The surface this binder covers on holo-[acyl-carrier-protein] synthase from Clostridium tetani is built from helices, a piece of strand and a loop with exposed backbone. It mixes hydrophobic side chains with arginines, lysines and a small acidic patch. The binder is a helical minibinder of 65 residues.

Target sequence: MILGIGIDIIEIIRIKNAIERNSKFMKRVFTEKEIKYFEKINFRHESIAGRFAAKEAIVKALGTGFRNMKITDIEVINDKVGKPLVELKGGALEKIKVYKDVKIHLSISHNRDNAIAYSIIEGECI

Starting binder sequence: SLEEFFAAFFERYGDADPENIEDYFGIFWDLYGPDFVPGVPEDAFSEENIARYAELARAYVEARR

This is the structural model for those sequences.
């Protein structure tokens, strides 16, 4: 059954400016694996903005807000064909342990100005 | 204004734990701070100033628990 849904939108320029303002911004938001991925795509701002929006959308879909978790507890990585996959760690992972067969669906899109992400979390009550 | 910034911050991240507040504050400040406090000096985005404002935000969250 659907446990939750979430959507988030962010202006790409906000991401660009945040990176330029503060060298610690990326490490506050993203894991080392995510940063290595961004290095491979030359830190394309629309892609970074999309992954930020994805984390926000997933938090909304979890339905518990930011209590008991860090934003880096949500990791969006790519499989071998470039499809984004979601991995939950730490406090974010703990939030779904009361369910079984949890599946996190993620879709990311952007145009010139904005990135948007949409997430559906499925699972079974036990 | 700075007051409007804190209101917006708490609307989005007010349920965060006190021990994580500095990271969420830094993120929100870097993304949205200029919308609320235009013309801030370059050092307003320093880690020292972020930590100073985040301590105020942490105290506010703890007082409301």
């Amino acid at each position: 059954m659907i446990l939750g849904i979430g959507i988030d939108i962010i202006e790409i320029i906000r991401i660009k400016n945040a990176i330029e303002r503060n060298s610690k911004f990326m490490k506050r938001v993203f894991t080392e694996k995510e940063i290595k991925y961004f290095e491979k795509i030359n830190f394309r701002h629309e892609s970074i903005a999309g992954r930020f929006a994805a984390k926000e959308a997933i938090v909304k879909a979890l339905g518990t807000g930011f209590r008991n978790m860090k934003i880096t507890d949500i990791e969006v990585i790519n499989d071998k064909v470039g499809k984004p996959l979601v991995e939950l760690k730490g406090g974010a992972l703990e939030k779904i342990k009361v369910y079984k067969d949890v599946k996190i669906h993620l879709s990311i899109s952007h145009n010139r100005d904005n990135a948007i992400a949409y997430s559906i979390i499925e699972g079974e009550c036990i | 204004s700075l007051e409007e910034f804190f209101a917006a911050f708490f609307e989005r991240y007010g349920d965060a734990d006190p021990e994580n507040i500095e990271d969420y504050f830094g993120i929100f400040w870097d993304l949205y701070g200029p919308d609320f406090v235009p013309g801030v000096p370059e050092d307003a985005f320093s880690e020292e100033n972020i930590a100073r404002y985040a301590e105020l935000a942490r105290a506010y969250v703890e007082a409301r628990r």

Every structure and every effect on binding described here is computed, not measured. Each design is made from the best design so far and compared with it, and its mutations carry forward only where stated. Target residues are marked as such; all others belong to the binder.

Design 1. Tyr24, in the second helix, rests on target Phe66 and hydrogen-bonds to the backbone of target Met69 and Ile71, while loop residue Phe45 touches target Arg21. What follows from p.Tyr24Trp with p.Phe45Ala?

Prediction: The design ranks worse than the start. Trp24 lies against target Phe66, Lys70 and Ile71 without the hydrogen bonds, and Ala45 still reaches target Arg21. Losing the tyrosine hydroxyl is a plausible cost, though the two mutations cannot be separated.

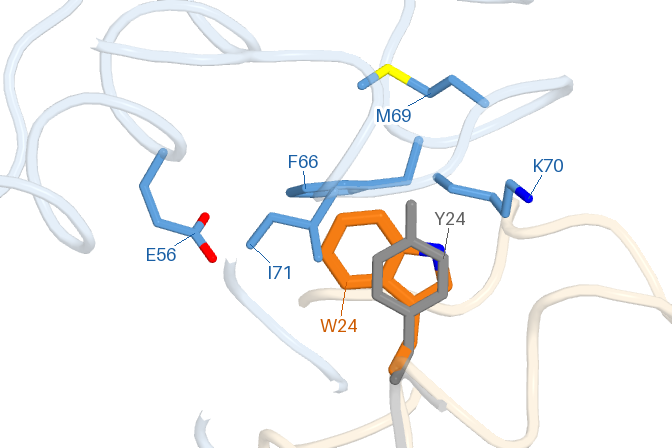
The p.Tyr24Trp site, with the old side chain in gray, the new one in orange, and target residues including Phe66, Met69 and Ile71 in blue. Dashes in these pictures mark polar contacts in a single prediction; the text follows the consensus of the predictions, so the two can differ.

Design 2. Loop residue Asp15 contacts target Gly65, Phe66 and Arg67. Leu31, in the second helix, sits among target Ile10, Arg14, Ile15, Ala18, Phe25 and Phe52, and Glu47, in the third, pairs with target Arg28. How do p.Asp15Leu, p.Leu31Phe and p.Glu47Lys fare?

Prediction: They come out far behind in the prediction. Leu15 loses the aspartate's hydrogen bonds to the target loop, Phe31 misses target Ile10, and Lys47 has no lasting contact. Reversing a charge beside basic target residues probably adds to the other losses.

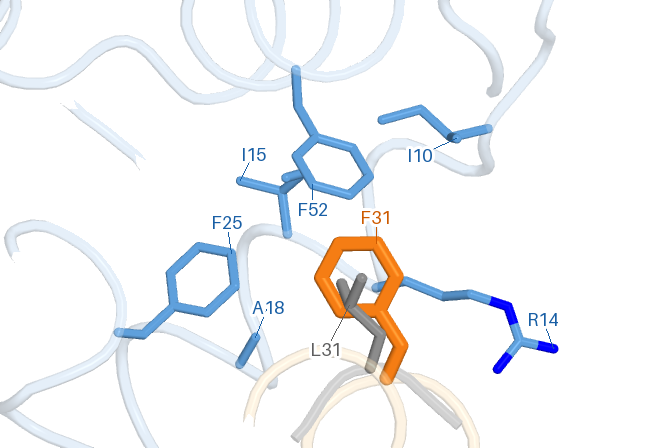
The p.Leu31Phe site with target Ile10, Ile15, Phe25 and Phe52.

Design 3. Asp15 hydrogen-bonds to the backbone of target Phe66 and Arg67, and Pro34, late in the second helix, touches target Arg21. What do p.Asp15Trp and p.Pro34Trp do?

Prediction: The pair is expected to reduce affinity. Trp34 keeps the proline's partner, while Trp15 merely leans on target Arg67. A bulky ring may be a poor substitute for a small polar group next to exposed backbone.

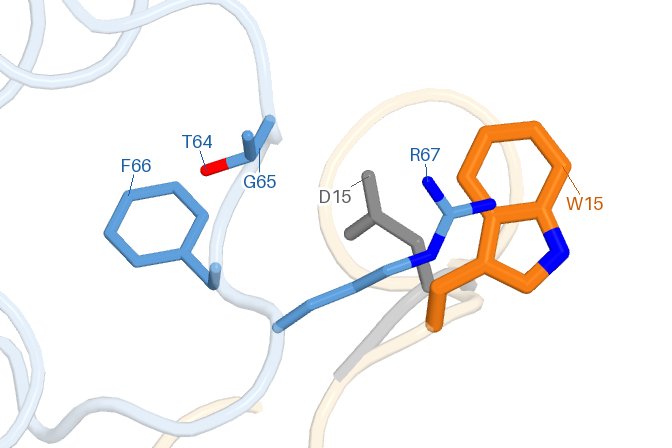
The p.Asp15Trp site beside target Thr64 through Arg67.

Design 4. Tyr13, in the first helix, hydrogen-bonds to target Glu56 and lies against target Phe66. Ile27, in the second, touches target Arg28, Val29 and Phe52. What is the effect of p.Tyr13Phe with p.Ile27Ser?

Prediction: The design ranks about the same. Phe13 gives up the hydrogen bond but stays on target Phe66, and Ser27 touches target Phe25. Neither the hydroxyl at 13 nor a large side chain at 27 appears essential.

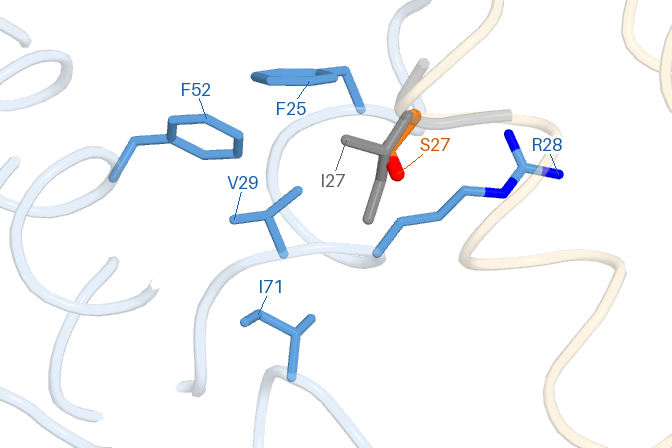
The p.Ile27Ser site with target Phe25, Arg28, Val29 and Phe52.

Design 5. In the loop after the second helix, Glu42 has no lasting target contact and Phe45 rests on target Arg21. Where do p.Glu42Asp and p.Phe45Tyr leave the binder?

Prediction: It outperforms the start in silico, and both mutations carry forward. Asp42 still lacks a partner, while Tyr45 keeps target Arg21 and hydrogen-bonds through its own backbone to target Asn22. The loop may sit more favorably, but either mutation could be responsible.

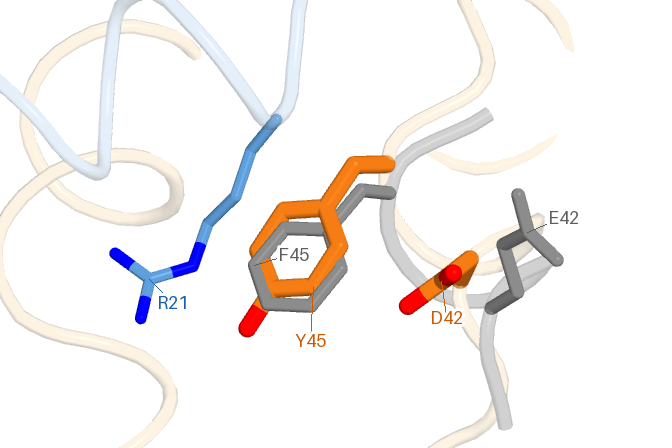
The p.Phe45Tyr and p.Glu42Asp sites with target Arg21.

Design 6. Ile27 and Leu31 cover the hydrophobic patch around target Phe52, while Asp30 touches target Ala18 and Phe25 and hydrogen-bonds to target Asn22. What happens with p.Ile27Val, p.Asp30Trp and p.Leu31Arg?

Prediction: The binder is predicted to bind far worse. It cannot be placed reliably on the target, so its new contacts are unknown. A charge driven into a hydrophobic patch, with added bulk next door, is a possible cause.

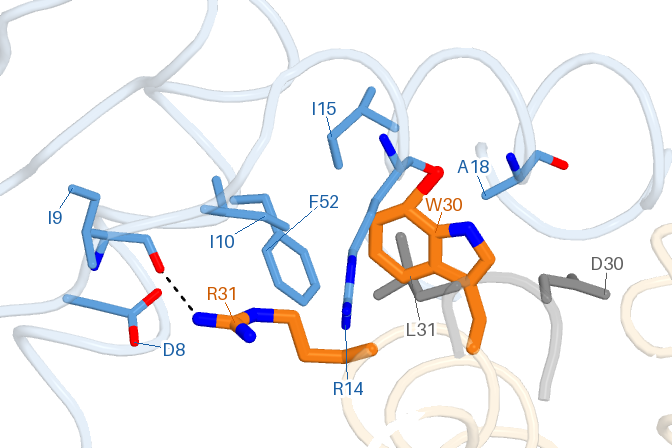
The p.Leu31Arg and p.Asp30Trp sites with target Ile10, Arg14, Ala18 and Phe52.

Design 7. Along the second helix, Asp23 forms a salt bridge with target Arg28, Tyr24 bonds to the target loop's backbone, and Leu31 occupies the hydrophobic patch. How do p.Asp23Arg, p.Tyr24Arg and p.Leu31Thr compare?

Prediction: They rank far worse than the best design so far. Arg23 still contacts target Arg28 but sits near the like charge of target Lys70. Arg24 trades its backbone partners for a salt bridge with target Glu56, and Thr31 retains only target Arg14 and Phe25. Repulsion and lost contacts may both contribute.

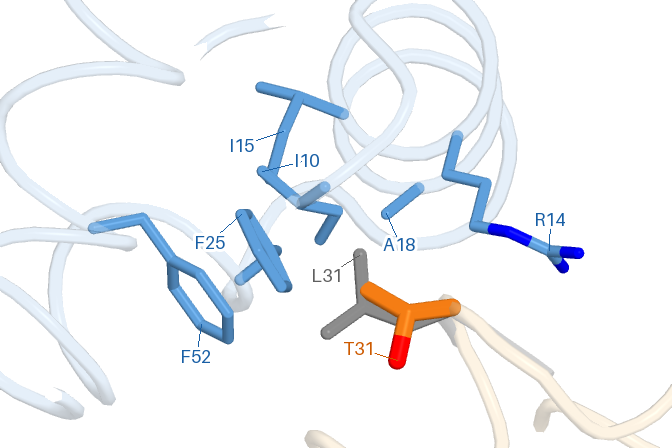
The p.Leu31Thr site with target Ile10, Arg14, Phe25 and Phe52.

Design 8. Ile27 and Leu31 share target Phe52, and Tyr45 contacts target Arg21 and Asn22. What comes of p.Ile27Leu, p.Leu31Ser and p.Tyr45Asn?

Prediction: Expected affinity is about unchanged. Ser31 keeps only target Arg14, Asn45 has no steady partner, and Leu27 touches target Phe25, Val29 and Phe52. Leu27 may partly cover the vacated patch, but the contacts do not fully explain this tolerance.

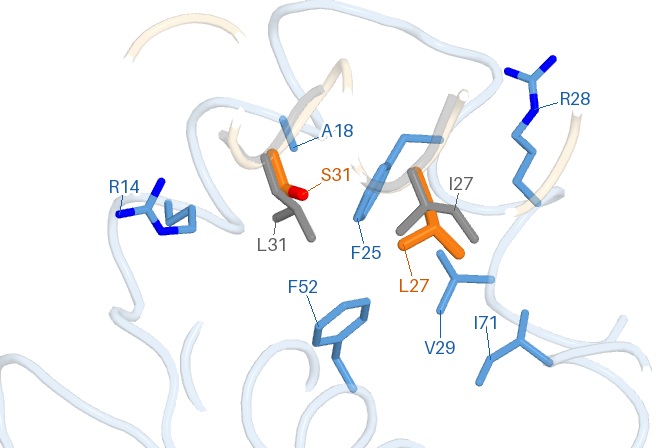
The p.Leu31Ser and p.Ile27Leu sites with target Arg14, Phe25, Val29 and Phe52.

Design 9. Asp30 lies against target Ala18, Asn22 and Phe25, with a hydrogen bond to the asparagine. What does p.Asp30Ser do alone?

Prediction: It is expected to enhance affinity and is carried forward. Ser30 keeps target Ala18 and the bond from its own backbone to target Arg21. No new contact explains the gain. A small neutral side chain may cost less to strip of water than a carboxylate on this partly hydrophobic surface.

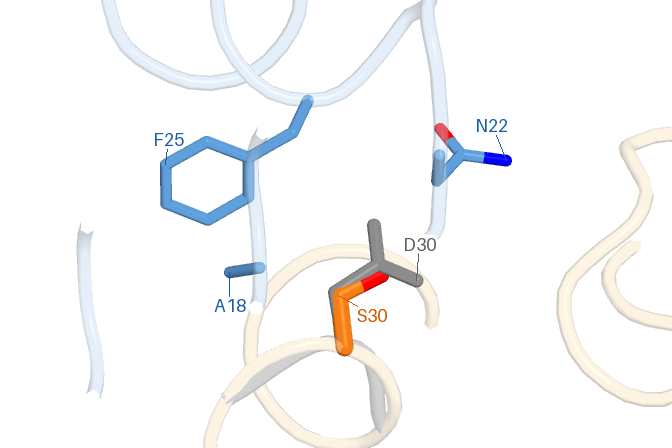
The p.Asp30Ser site with target Ala18, Asn22 and Phe25.

Design 10. Arg12, in the first helix, forms salt bridges with target Asp8 and Glu56. Pro34 touches target Arg21, and Glu47 pairs with target Arg28. How does the binder respond to p.Arg12Thr, p.Pro34Ala and p.Glu47Gln?

Prediction: It comes out roughly level in the prediction. Thr12 only grazes target Phe66, as Ala34 does target Arg21, while Gln47 hydrogen-bonds to target Asn22 and Arg28. The lost salt bridges may bring little net benefit, since water competes for charged groups.

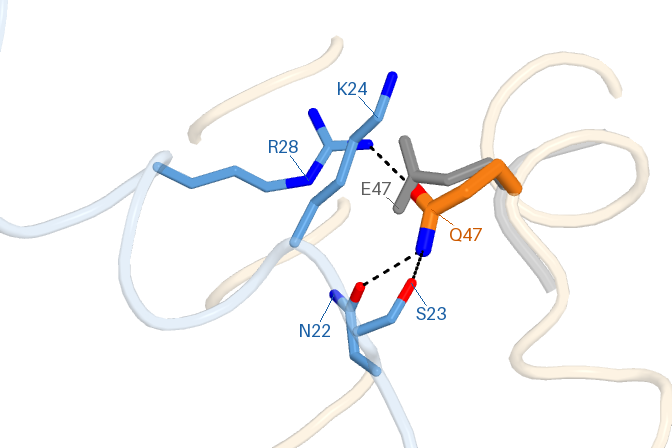
The p.Glu47Gln site with target Asn22, Lys24 and Arg28.

Design 11. Phe10 in the first helix and Gly33 in the second have no lasting target contacts, and loop residue Asp17 bonds to the backbone of target Asn68. What results from p.Phe10Arg, p.Asp17Ser and p.Gly33Leu?

Prediction: The design ranks better, and all three mutations carry forward. Ser17 keeps the backbone bond and adds one to the side chain of target Asn68, while Arg10 and Leu33 remain without partners. The added bond could help, as could leucine's greater preference for helices, but neither is tested alone.

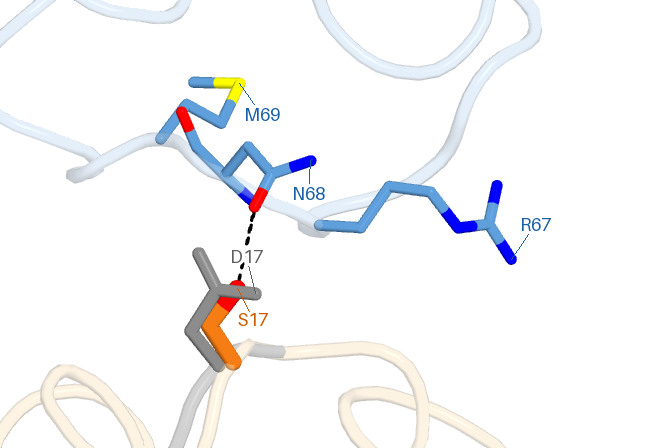
The p.Asp17Ser site with target Arg67, Asn68 and Met69.

Design 12. Tyr13 lies against target Glu56 and Phe66. Asp15 bonds to the backbone of target Phe66 and now forms a salt bridge with target Arg67. What about p.Tyr13Gln with p.Asp15Trp?

Prediction: The pair underperforms by a wide margin in silico. Gln13 makes only a backbone-to-backbone bond with target Phe66, which Trp15 just brushes, and Arg12 loses target Asp8. Removing both the ring at 13 and the small polar group at 15 probably loosens this end of the interface.

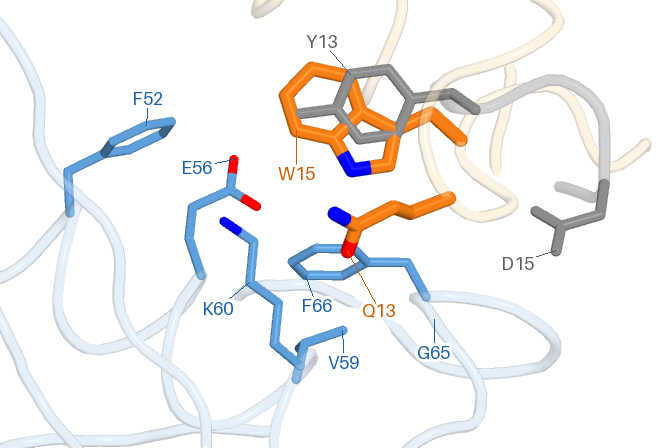
The p.Asp15Trp and p.Tyr13Gln sites with target Glu56, Gly65 and Phe66, the old binder overlaid on the new pose.

Design 13. In the best design so far, Glu22 of the second helix forms a salt bridge with target Arg28. What changes with p.Glu22His?

Prediction: The binder is predicted to bind about as well, although His22 hardly reaches target Arg28. Asp23 and Glu47 also pair with that arginine, which may make Glu22 dispensable.

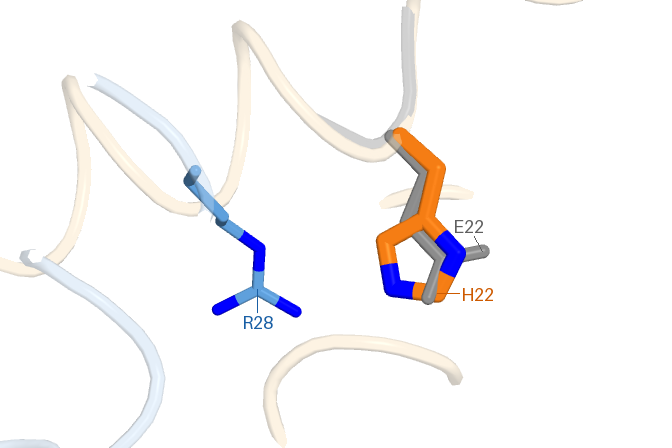
The p.Glu22His site with target Arg28.

Design 14. Tyr13 hydrogen-bonds to target Glu56 and rests against both it and target Phe66. How does p.Tyr13Val fare alone?

Prediction: It is expected to reduce affinity sharply. Val13 makes no lasting contact, Arg12 loses target Asp8, and Asp15 loses target Gly65 and Phe66. Since phenylalanine is tolerated in design 4, the aromatic ring seems to be what matters, reaching the target and perhaps positioning its neighbors.

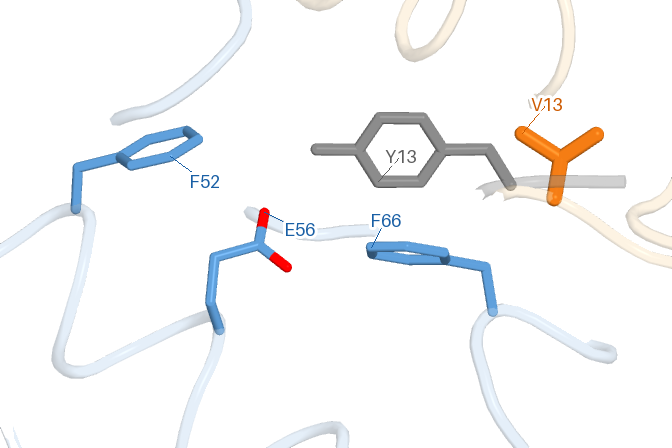
The p.Tyr13Val site with target Phe52, Glu56 and Phe66.

Design 15. Asp15 touches target Gly65, bonds to the backbone of target Phe66 and pairs with target Arg67. What follows from p.Asp15Ser?

Prediction: The ranking stays about the same. Ser15 gives up the salt bridge but hydrogen-bonds to the backbone of target Phe66 and Arg67. Leucine and tryptophan lack those bonds, which suggests that backbone recognition matters more here than charge.

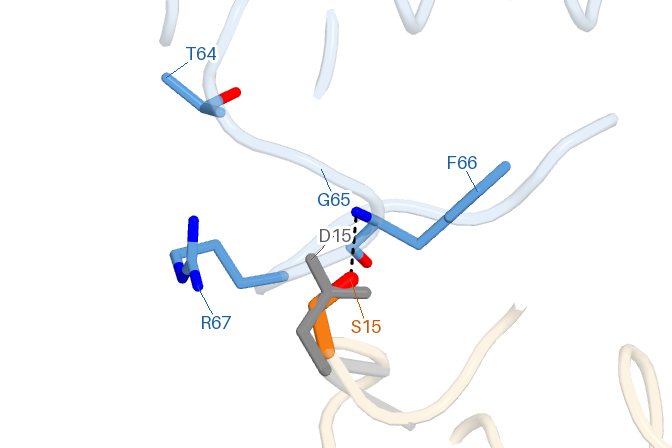
The p.Asp15Ser site beside target Thr64 through Arg67.

Design 16. Asp35, toward the end of the second helix, forms a salt bridge with target Arg14. What is the effect of p.Asp35Asn?

Prediction: The design performs about equally in silico. Asn35 hydrogen-bonds to the same arginine, so a neutral polar partner appears sufficient.

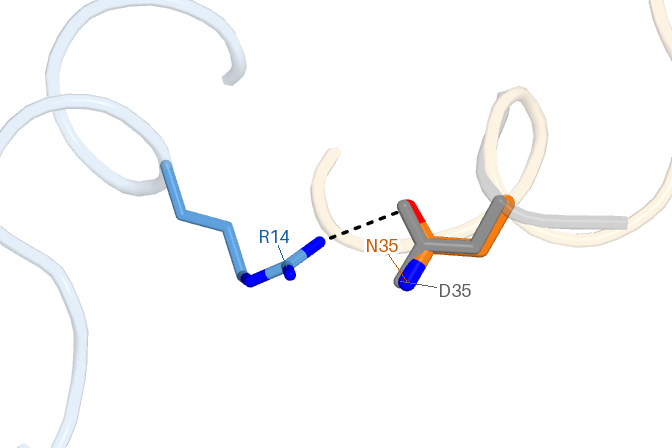
The p.Asp35Asn site with target Arg14.

Design 17. Tyr45 contacts target Arg21 and Asn22, and Ile50, in the third helix, skims target Asn22 and Arg28. Where do p.Tyr45Ile and p.Ile50Val land?

Prediction: They come out behind in the prediction. Ile45 keeps target Arg21 but loses the bond to target Asn22, and Val50 remains marginal. That bond also disappears without penalty in designs 8 and 10, so the contacts leave this result unexplained. Altered loop shape or packing within the binder is possible.

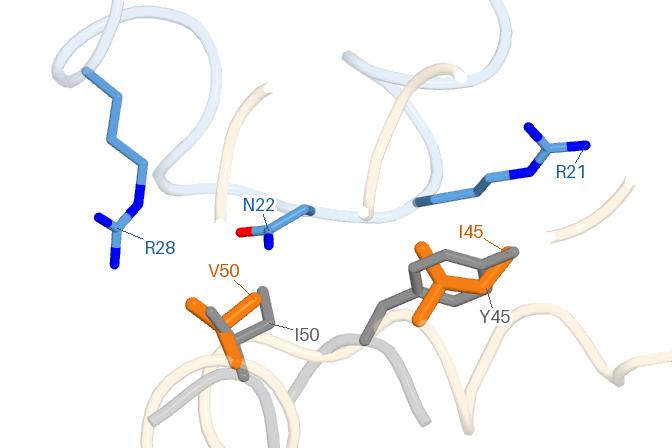
The p.Tyr45Ile and p.Ile50Val sites with target Arg21, Asn22 and Arg28.

Design 18. Tyr24 bonds to the backbone of target Met69 and Ile71, and Ile27 touches target Arg28, Val29 and Phe52. What do p.Tyr24Trp and p.Ile27Met do?

Prediction: The design is predicted to bind worse. Trp24 keeps the bond to target Met69 but loses the one to target Ile71. Met27 exchanges target Arg28 for target Ile71, and Leu31 loses target Ile10. As in design 1, tryptophan may fit the target loop less well than tyrosine, though it again has a companion mutation.

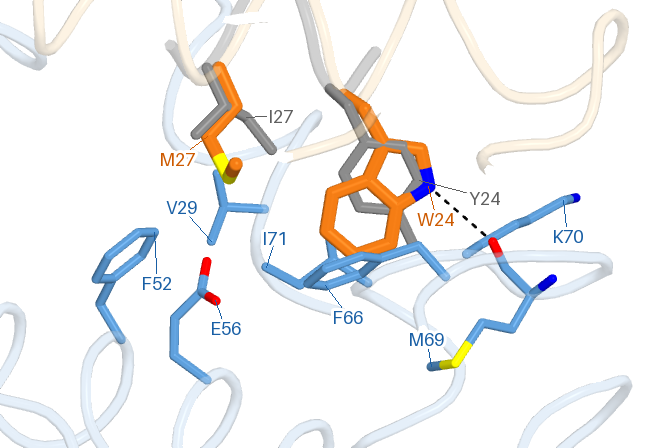
The p.Ile27Met and p.Tyr24Trp sites with target Val29, Phe52, Phe66, Met69 and Ile71.

The overall best is design 11, which carries p.Phe10Arg, p.Asp17Ser, p.Asp30Ser, p.Gly33Leu, p.Glu42Asp and p.Phe45Tyr. It ranks far better than the start, and its interface is predicted with confidence.

Final binder sequence: SLEEFFAAFRERYGDASPENIEDYFGIFWSLYLPDFVPGVPDDAYSEENIARYAELARAYVEARR

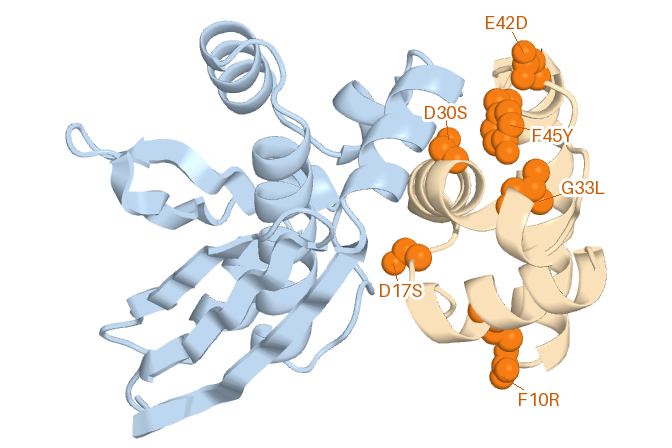
The whole final complex, with the target in pale blue, the binder in pale orange and side chains that differ from the start as orange spheres.

The predictions favor a binder that holds the loop around target Phe66 while its second helix covers the patch around target Phe25 and Phe52. At the loop, they favor an aromatic ring at 13 and, on evidence partly or wholly from combined mutations, a small hydrogen-bonding residue at 15 and tyrosine at 24. Over the patch, Ile27 and Leu31 supply the packing, and serine is tolerated at either position when the other holds leucine. Serine at 30 is the only gain traced to a single mutation; Ser17 and Tyr45 belong to favorable combinations.

Around the target's arginines, acidic or neutral polar side chains appear suitable, and the salt bridges at 12, 15, 22, 35 and 47 can each be given up in at least one design with little predicted change. The predictions disfavor losing the ring at 13 most clearly. They also disfavor combinations that put bulky hydrophobic residues at 15, tryptophan or arginine at 24, or positive charge at 23, 31 or 47.